# Designing a nanobody against a Tardiphaga DUF1488 protein

The target was a DUF1488 domain-containing protein from unclassified Tardiphaga.

Target sequence (possibly one domain of the protein): MWKWTIKFDKAFEIPTYRVKANGLIVGTIRKLGTEWSWEVAFPGQTMPDECRGTRPTRDECQEAIRETVQALTKGMSRDEAIGMIVSGIYLT

Starting nanobody (numbered sequentially, like the target, not by an antibody scheme): QVQLVESGGGLVQVGGSLRLSCVVSGSFFSAGEVGWYRQAPGKRREMVADIDSLGLADYAGSVKGRFTISRDNAKKTSYLQMNNVKPEDTGVYYCRLDVGAEYWGQGTQVTVSS

Modelled complex:
């Protein structure tokens, strides 16, 4: 359903990657010493604690983000999922 | 529905400059990734530049250092500044918005003459 890609963000000294579902940035991965942090963040929305965590590898963080987004969009069509993901933009 | 309209194409001399614009109608521009692609006669459409919702840009190697992509979310517009143009930059330039679904403009012709 989604095309998952990651993109290195050169703006930060800490290795930082943006995770995209198609062209939507839905998550961030950062290196924390020997571990990696992951976070699902939808534009303009406050996400619950279950949408963040740490894993030993970058690949595991990608998987955690993918699983979290899929859980949050379970039972939705592609258009419904897009609408939910971007809904916070209308509040600004 | 989302619609994309490119403008700013035309004739430009080798070494010259040209700025393309892509105005997006409809919702979700600020959340999406904007890309510029080009197609010369007899060739495949190729990526030129893209810019994500955080403003992070990437470029094809052939245009890096000469072209600059930008976006203005308030105007729902992306710009492609083309400097020091070369004959190989000739082609139809297309704007693309990817906001989970993909949308394309109709294209604008750029012709580089010596």
């Amino acid at each position: 359903m989604w095309k998952w890609t990651i993109k290195f963000d050169k703006a930060f000294e800490i290795p930082t990657y943006r995770v995209k579902a198609n062209g939507l940035i839905v998550g961030t991965i950062r290196k924390l010493g020997t571990e990696w942090s992951w976070e699902v963040a939808f534009p303009g929305q406050t996400m619950p604690d279950e949408c963040r965590g740490t894993r030993p590898t970058r690949d595991e963080c990608q998987e955690a983000i993918r699983e979290t987004v899929q859980a949050l969009t379970k039972g939705m069509s592609r258009d419904e999922a897009i609408g939910m993901i971007v809904s916070g933009i209308y509040l600004t | 529905q989302v619609q994309l309209v490119e403008s700013g194409g035309g004739l430009v001399q080798v070494g010259g400059s040209l700025r393309l614009s892509c105005v997006v109608s409809g919702s979700f521009f600020s959340a999406g990734e904007v890309g510029w692609y080009r197609q010369a006669p007899g060739k495949r459409r190729e990526m030129v530049a893209d810019i994500d919702s955080l403003g992070l840009a990437d470029y094809a190697g052939s245009v890096k250092g000469r072209f600059t992509i930008s976006r203005d979310n308030a105007k729902k517009t992306s710009y492609l500044q083309m400097n020091n143009v070369k004959p190989e930059d000739t082609g139809v330039y297309y704007c693309r918005l990817d906001v989970g679904a993909e949308y394309w403009g109709q294209g604008t012709q750029v012709t580089v003459s010596s």

Every structure and effect described here came from a computational prediction of the interface, and none was measured.

## Design 1: Phe28→Leu

Phe28→Leu, in the nanobody's CDR1, was predicted to improve binding. The starting nanobody had no reliable placement on the target, whereas this design settled into one, with Leu28 resting against Val86 on a target helix. Leucine keeps the hydrophobic character of phenylalanine without its broad, rigid ring, and may have fitted this surface more easily. With no earlier pose to compare, that explanation remained tentative. This design became the baseline.

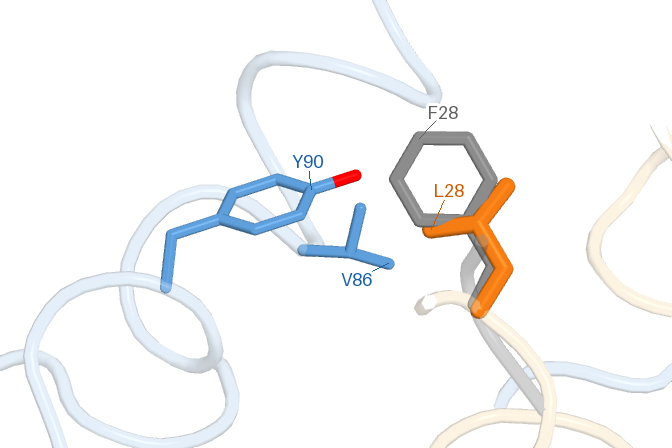
Phe28→Leu near target Val86 and Tyr90, with the old side chain in gray, the new one in orange and target residues in blue. Only one of the repeated predictions is pictured each time, with dashes for its possible hydrogen bonds; the text goes by what most predictions agree on, which may be fewer bonds.

## Design 2: Ser53→His + Leu54→Ser

The CDR2 pair Ser53→His + Leu54→Ser brought a large predicted loss. In the baseline, Ser53 grazed target Ile25, while Leu54 lay against Ile25 and Arg18, both on strands. The new design could not be placed with confidence. Serine offers little of leucine's nonpolar surface, and histidine needs more room than serine, so either substitution could have been responsible. Neither was kept.

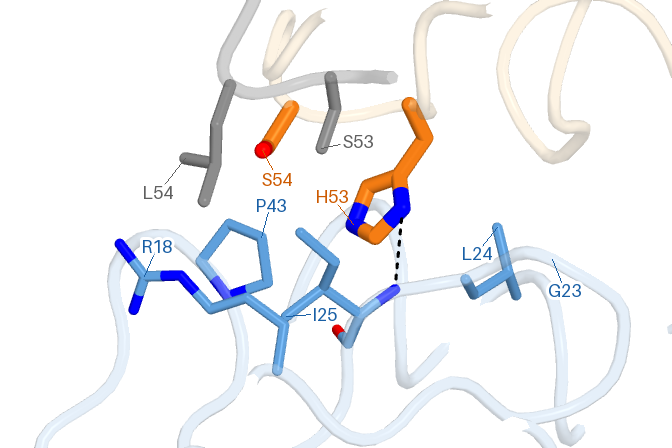
Ser53→His + Leu54→Ser, with target residues including Arg18, Leu24 and Ile25.

## Design 3: Asp52→Phe + Val99→Phe

Asp52→Phe in CDR2 + Val99→Phe in CDR3 was predicted to weaken binding greatly. Asp52 had formed a salt bridge with target Lys7 and packed against Ile25, and Val99 had lightly touched Leu24 and Ile82. No dependable pose remained. The pair removed a negative charge facing a lysine and added two bulky rings, so lost charge pairing and crowding were both plausible causes. The baseline stayed unchanged.

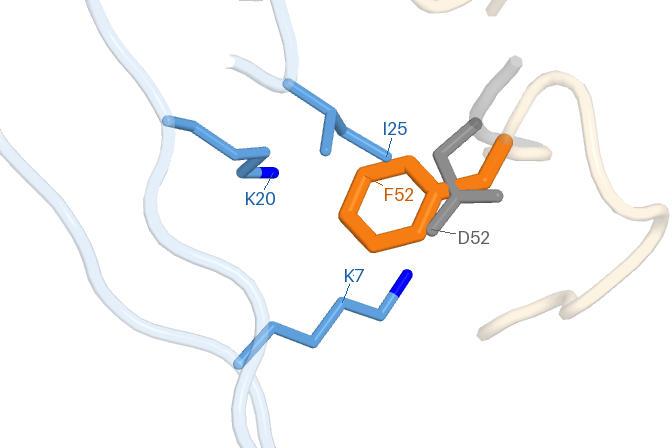
Asp52→Phe laid onto the earlier design's pose, beside target Lys7, Lys20 and Ile25.

## Design 4: Glu33→Gly + Leu56→Lys

With Glu33→Gly in CDR1 + Leu56→Lys in CDR2, the nanobody was predicted to bind far worse. Glu33 had paired with the charge of target Lys20 and rested on Gly23. Leu56 had packed against target Lys7 and hydrogen-bonded to it through its own backbone. Glycine cannot make a salt bridge, and the new lysine would have brought a positive charge close to Lys7. Either could explain why the pose became uncertain, and both were discarded.

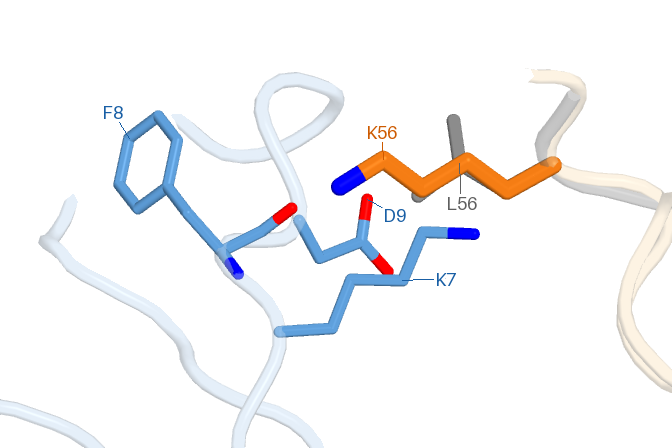
Leu56→Lys laid onto the earlier design's pose, near target Lys7, Phe8 and Asp9.

## Design 5: Leu54→Asp

On its own, Leu54→Asp was predicted to destabilize the complex severely. The leucine's contacts with target Arg18 and Ile25 gave way to an unresolved placement. An aspartate beside an arginine might look attractive, but arginine also has a hydrocarbon stem against which nonpolar groups can pack. The result suggested that covering this stem and Ile25 mattered more than offering an opposite charge. Leu54 was retained.

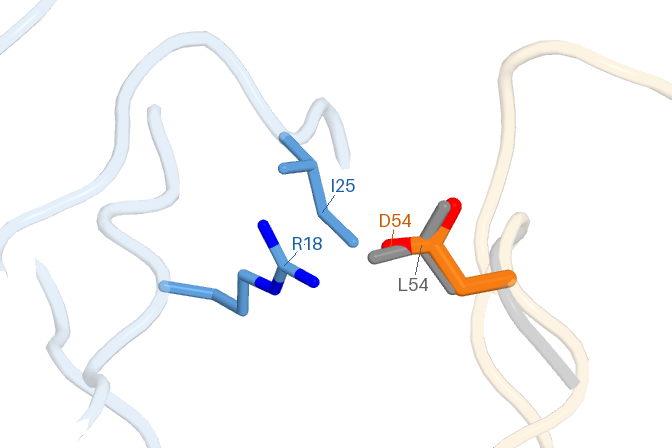
Leu54→Asp laid onto the earlier design's pose, next to target Arg18 and Ile25.

## Design 6: Ser53→Ala

Ser53→Ala was predicted to impair binding. The serine had made only glancing contact with target Ile25, yet removing its hydroxyl left no trustworthy pose. So small a contact did not explain the result. The hydroxyl may have helped shape CDR2, although nothing here established that. The baseline kept its serine.

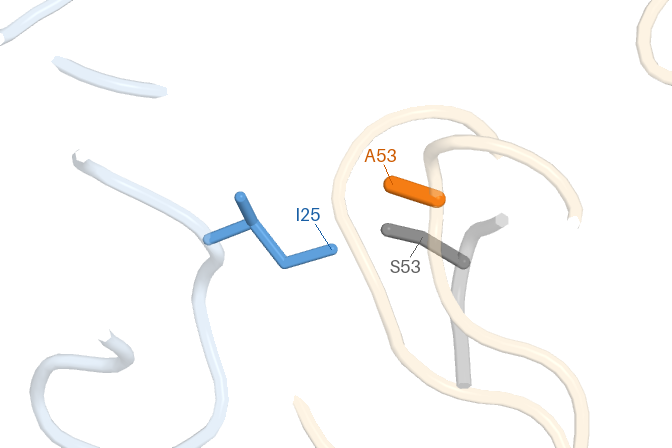
Ser53→Ala beside target Ile25.

## Design 7: Ser30→Lys

Ser30→Lys, in CDR1, left predicted binding about the same. Where the serine had just brushed Ile89 on a target helix, the longer lysine packed against it, and the nanobody's Ala31 gained a contact with target Val86. Lysine's methylene chain can serve as a hydrophobic surface, but the extra contact brought no clear benefit in this design. The substitution was not adopted.

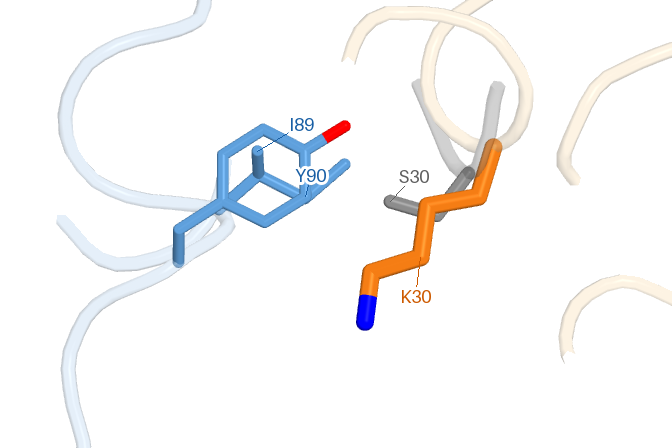
Ser30→Lys with target Ile89 and Tyr90.

## Design 8: Gly32→Gln

A large predicted loss followed Gly32→Gln in CDR1. Gly32 had sat just within reach of Gly23 in a target loop, and the glutamine version had no credible pose. Two glycines can let backbones approach closely, so there may have been no room for a side chain. Glutamine might also have altered the shape of CDR1. Gly32 stayed.

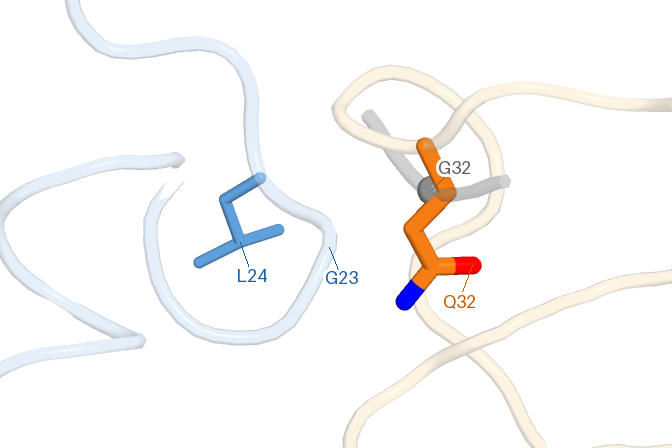
Gly32→Gln near target Gly23 and Leu24.

## Design 9: Leu54→Arg

Leu54→Arg was predicted to make binding much worse. The leucine's packing on target Arg18 and Ile25 was again replaced by an uncertain placement. Repulsion from Arg18 could have contributed, but the oppositely charged aspartate had fared badly too. The simpler inference, also consistent with serine in Design 2, was that this position needed a nonpolar side chain. The baseline was unchanged.

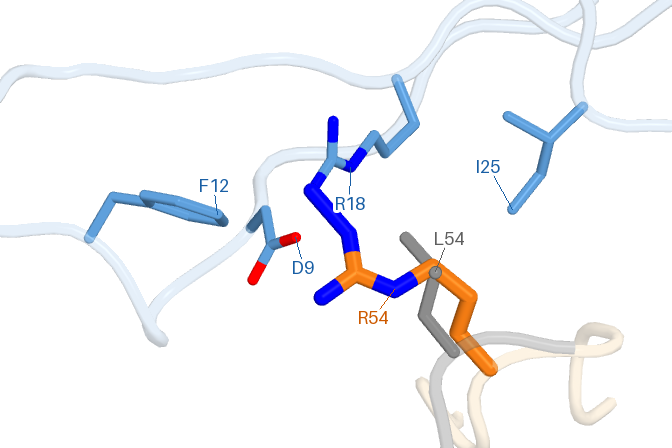
Leu54→Arg among target Asp9, Phe12, Arg18 and Ile25.

## Design 10: Gly100→Ser

In CDR3, Gly100→Ser was predicted to impair binding sharply. The glycine's backbone had hydrogen-bonded to target Asn22, in a loop, and Arg78, in a helix. With serine, the nanobody lost its well-defined position. Serine has the same backbone bonding groups, so the likely problem was its side chain, which could have crowded the site or disfavored a bend that glycine adopts easily. It was not kept.

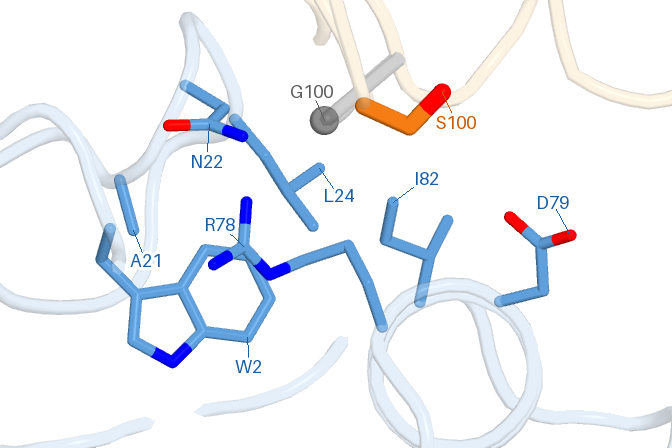
Gly100→Ser amid target residues including Asn22, Arg78, Asp79 and Ile82.

## Design 11: Asp98→Ala + Ala101→Gln

The CDR3 pair Asp98→Ala + Ala101→Gln produced a large predicted gain. Asp98 had packed on target Asn22 and Gly23 and hydrogen-bonded to the Gly23 backbone, whereas Ala98 only skimmed those residues and Leu24. Ala101 had scarcely reached target Ile82, but Gln101 packed against it and formed a hydrogen bond with Asp79.

Other contacts shifted as well. The nanobody's Asp52 gained packing and a salt bridge with target Lys20, and the bond from Gly100 to target Asn22 became a backbone-to-backbone one. Glutamine's length and amide suited a helix presenting both nonpolar and acidic groups, while removing Asp98 may have spared the cost of burying a charge. Neither substitution was tested alone, so the credit belonged to the pair. This design became the baseline.

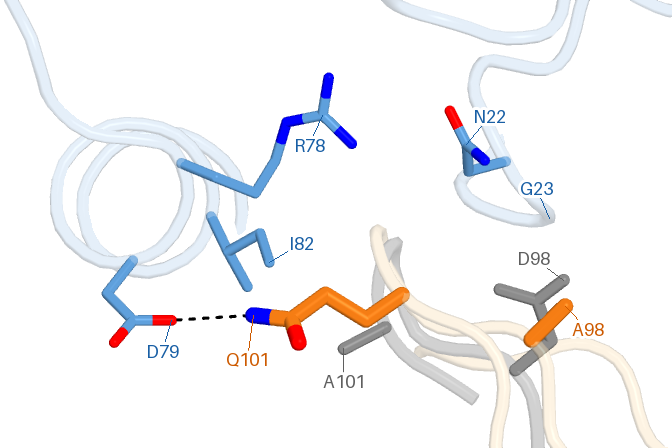
Asp98→Ala + Ala101→Gln with target Asn22, Gly23, Arg78, Asp79 and Ile82.

## Design 12: Glu33→Ser + Gly100→Ala

Glu33→Ser + Gly100→Ala was predicted to destabilize the new complex greatly. Glu33 had supplied a salt bridge to target Lys20, and Gly100 its backbone bonds to Asn22 and Arg78. No convincing pose survived. Serine could not replace the acid's charge, and alanine added a side chain where serine had already been poorly tolerated. Their separate effects were unknown, and both were dropped.

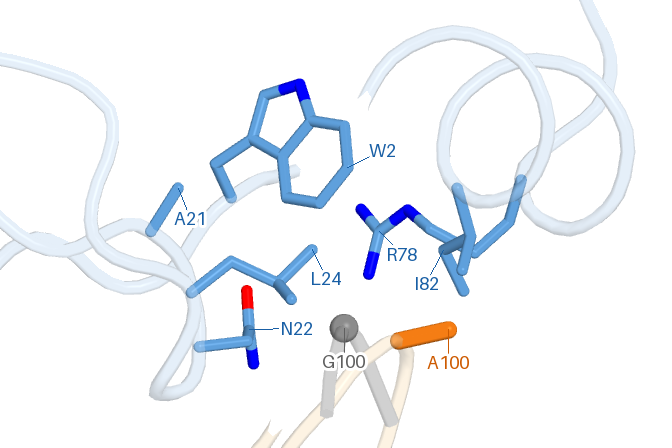
Gly100→Ala laid onto the earlier design's pose, near target residues including Asn22, Arg78 and Ile82.

## Design 13: Gly100→Asn

Gly100→Asn was predicted to weaken binding drastically. The glycine's hydrogen bonds to the target's Asn22 backbone and to Arg78 gave way to an undetermined pose. Asparagine tolerates some of glycine's unusual backbone angles, but it takes up much more space. Together with the serine result, this suggested that the site had little room for any side chain. Gly100 remained.

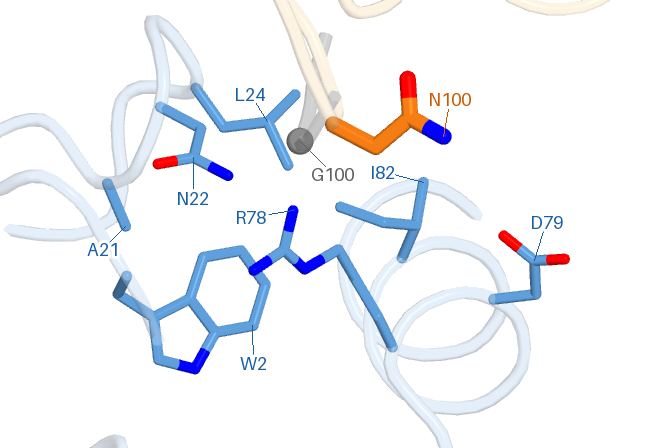
Gly100→Asn surrounded by target residues including Asn22, Leu24, Arg78 and Ile82.

## Design 14: Leu56→Arg

The design carrying Leu56→Arg was predicted to bind worse. Leu56 had packed on target Lys7 and Asp9 and made a backbone hydrogen bond to Lys7. Arg56 still packed on Asp9 and added a salt bridge to it, but it lost both Lys7 contacts and lay near the like charge of target Arg18. The new charge pair apparently did not repay those costs. Lysine here had also been part of a predicted loss in Design 4, and the leucine was kept.

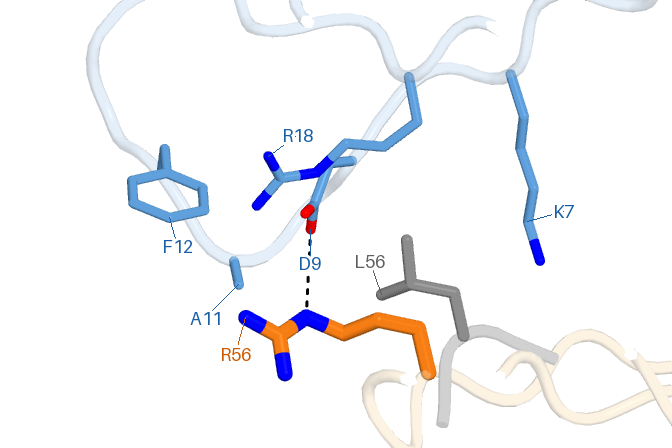
Leu56→Arg near target residues including Lys7, Asp9 and Arg18.

## Design 15: Ser53→Trp + Val99→Leu

Ser53→Trp + Val99→Leu gave a large predicted loss. Ser53 had only a marginal contact with target Ile25, while Val99 by now packed on Leu24 and shared a backbone-to-backbone hydrogen bond with Asn22. The variant could not be positioned reliably. Leucine might have disturbed that close CDR3 fit, but position 53 had not tolerated even alanine, so tryptophan alone could have accounted for the result. Neither was carried forward.

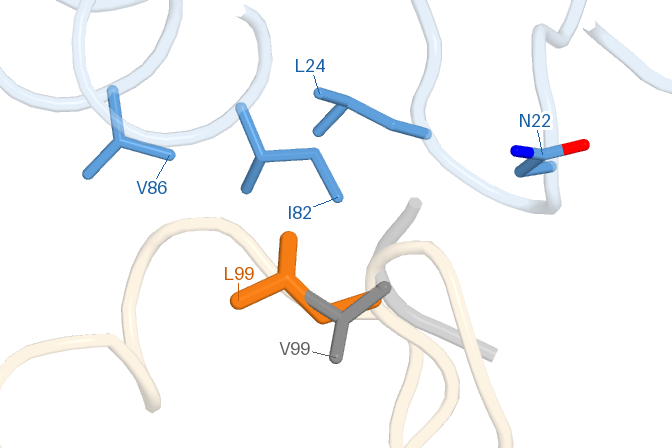
Val99→Leu with target Asn22, Leu24, Ile82 and Val86.

## Design 16: Ser30→Lys

Ser30→Lys, made this time on the baseline containing Ala98 and Gln101, was predicted to strengthen binding. The serine's faint contact with target Ile89 again became packing, and Lys30 now also hydrogen-bonded to Thr92 and its backbone. Elsewhere on the nanobody, the Ser27 backbone bonded to target Tyr90, Ala31 packed on Ile89, and Asp58 packed on Lys7.

The same substitution had made no clear difference in Design 7. The altered CDR3 may have seated the nanobody so that the lysine's tip could reach Thr92, a sign that a substitution's value can depend on the rest of the sequence. Lys30 was kept.

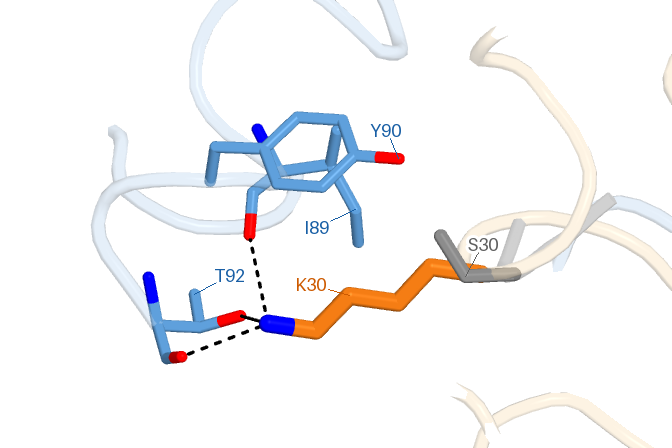
Ser30→Lys beside target Ile89, Tyr90 and Thr92.

## The final design and what the target favors

Design 16 was the best overall, carrying Phe28→Leu + Ser30→Lys + Asp98→Ala + Ala101→Gln. It had a confidently modelled interface and was predicted to bind far better than the starting nanobody.

Final sequence: QVQLVESGGGLVQVGGSLRLSCVVSGSLFKAGEVGWYRQAPGKRREMVADIDSLGLADYAGSVKGRFTISRDNAKKTSYLQMNNVKPEDTGVYYCRLAVGQEYWGQGTQVTVSS

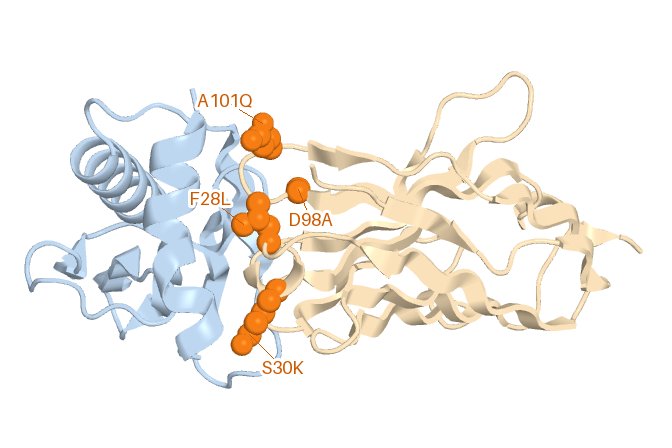
The whole final complex, with the target in pale blue, the nanobody in pale orange and side chains that differ from the start as orange spheres.

Along the target's strands, the predictions favored acids facing lysines, with leucines packed alongside. The nanobody's Glu33 and Asp52 paired with target Lys20, and Asp50 with Lys7, although none of these acids was changed alone. Leu54 covered target Arg18 and Ile25, and Leu56 lay on Lys7 and Asp9.

Around the target's Asn22–Gly23 loop, the predictions favored small residues and close backbone contact. This meant glycine at nanobody positions 32 and 100, with Val99 and Gly100 bonding to the Asn22 backbone. On the helical surface, they favored long side chains with polar tips: Gln101, introduced together with Ala98, spanned target Ile82 and Asp79, while Lys30 spanned Ile89 and Thr92. Leucine was preferred to phenylalanine at position 28, though it was not among the final contacts.

The predictions argued against charged replacements for Leu54 or Leu56, even with an opposite charge nearby, and against adding side chains at Gly32 or Gly100. They also favored leaving Ser53 alone despite its minimal contact. With less certainty, because these changes came only in pairs, they discouraged enlarging Val99 or removing the acids at positions 33 and 52.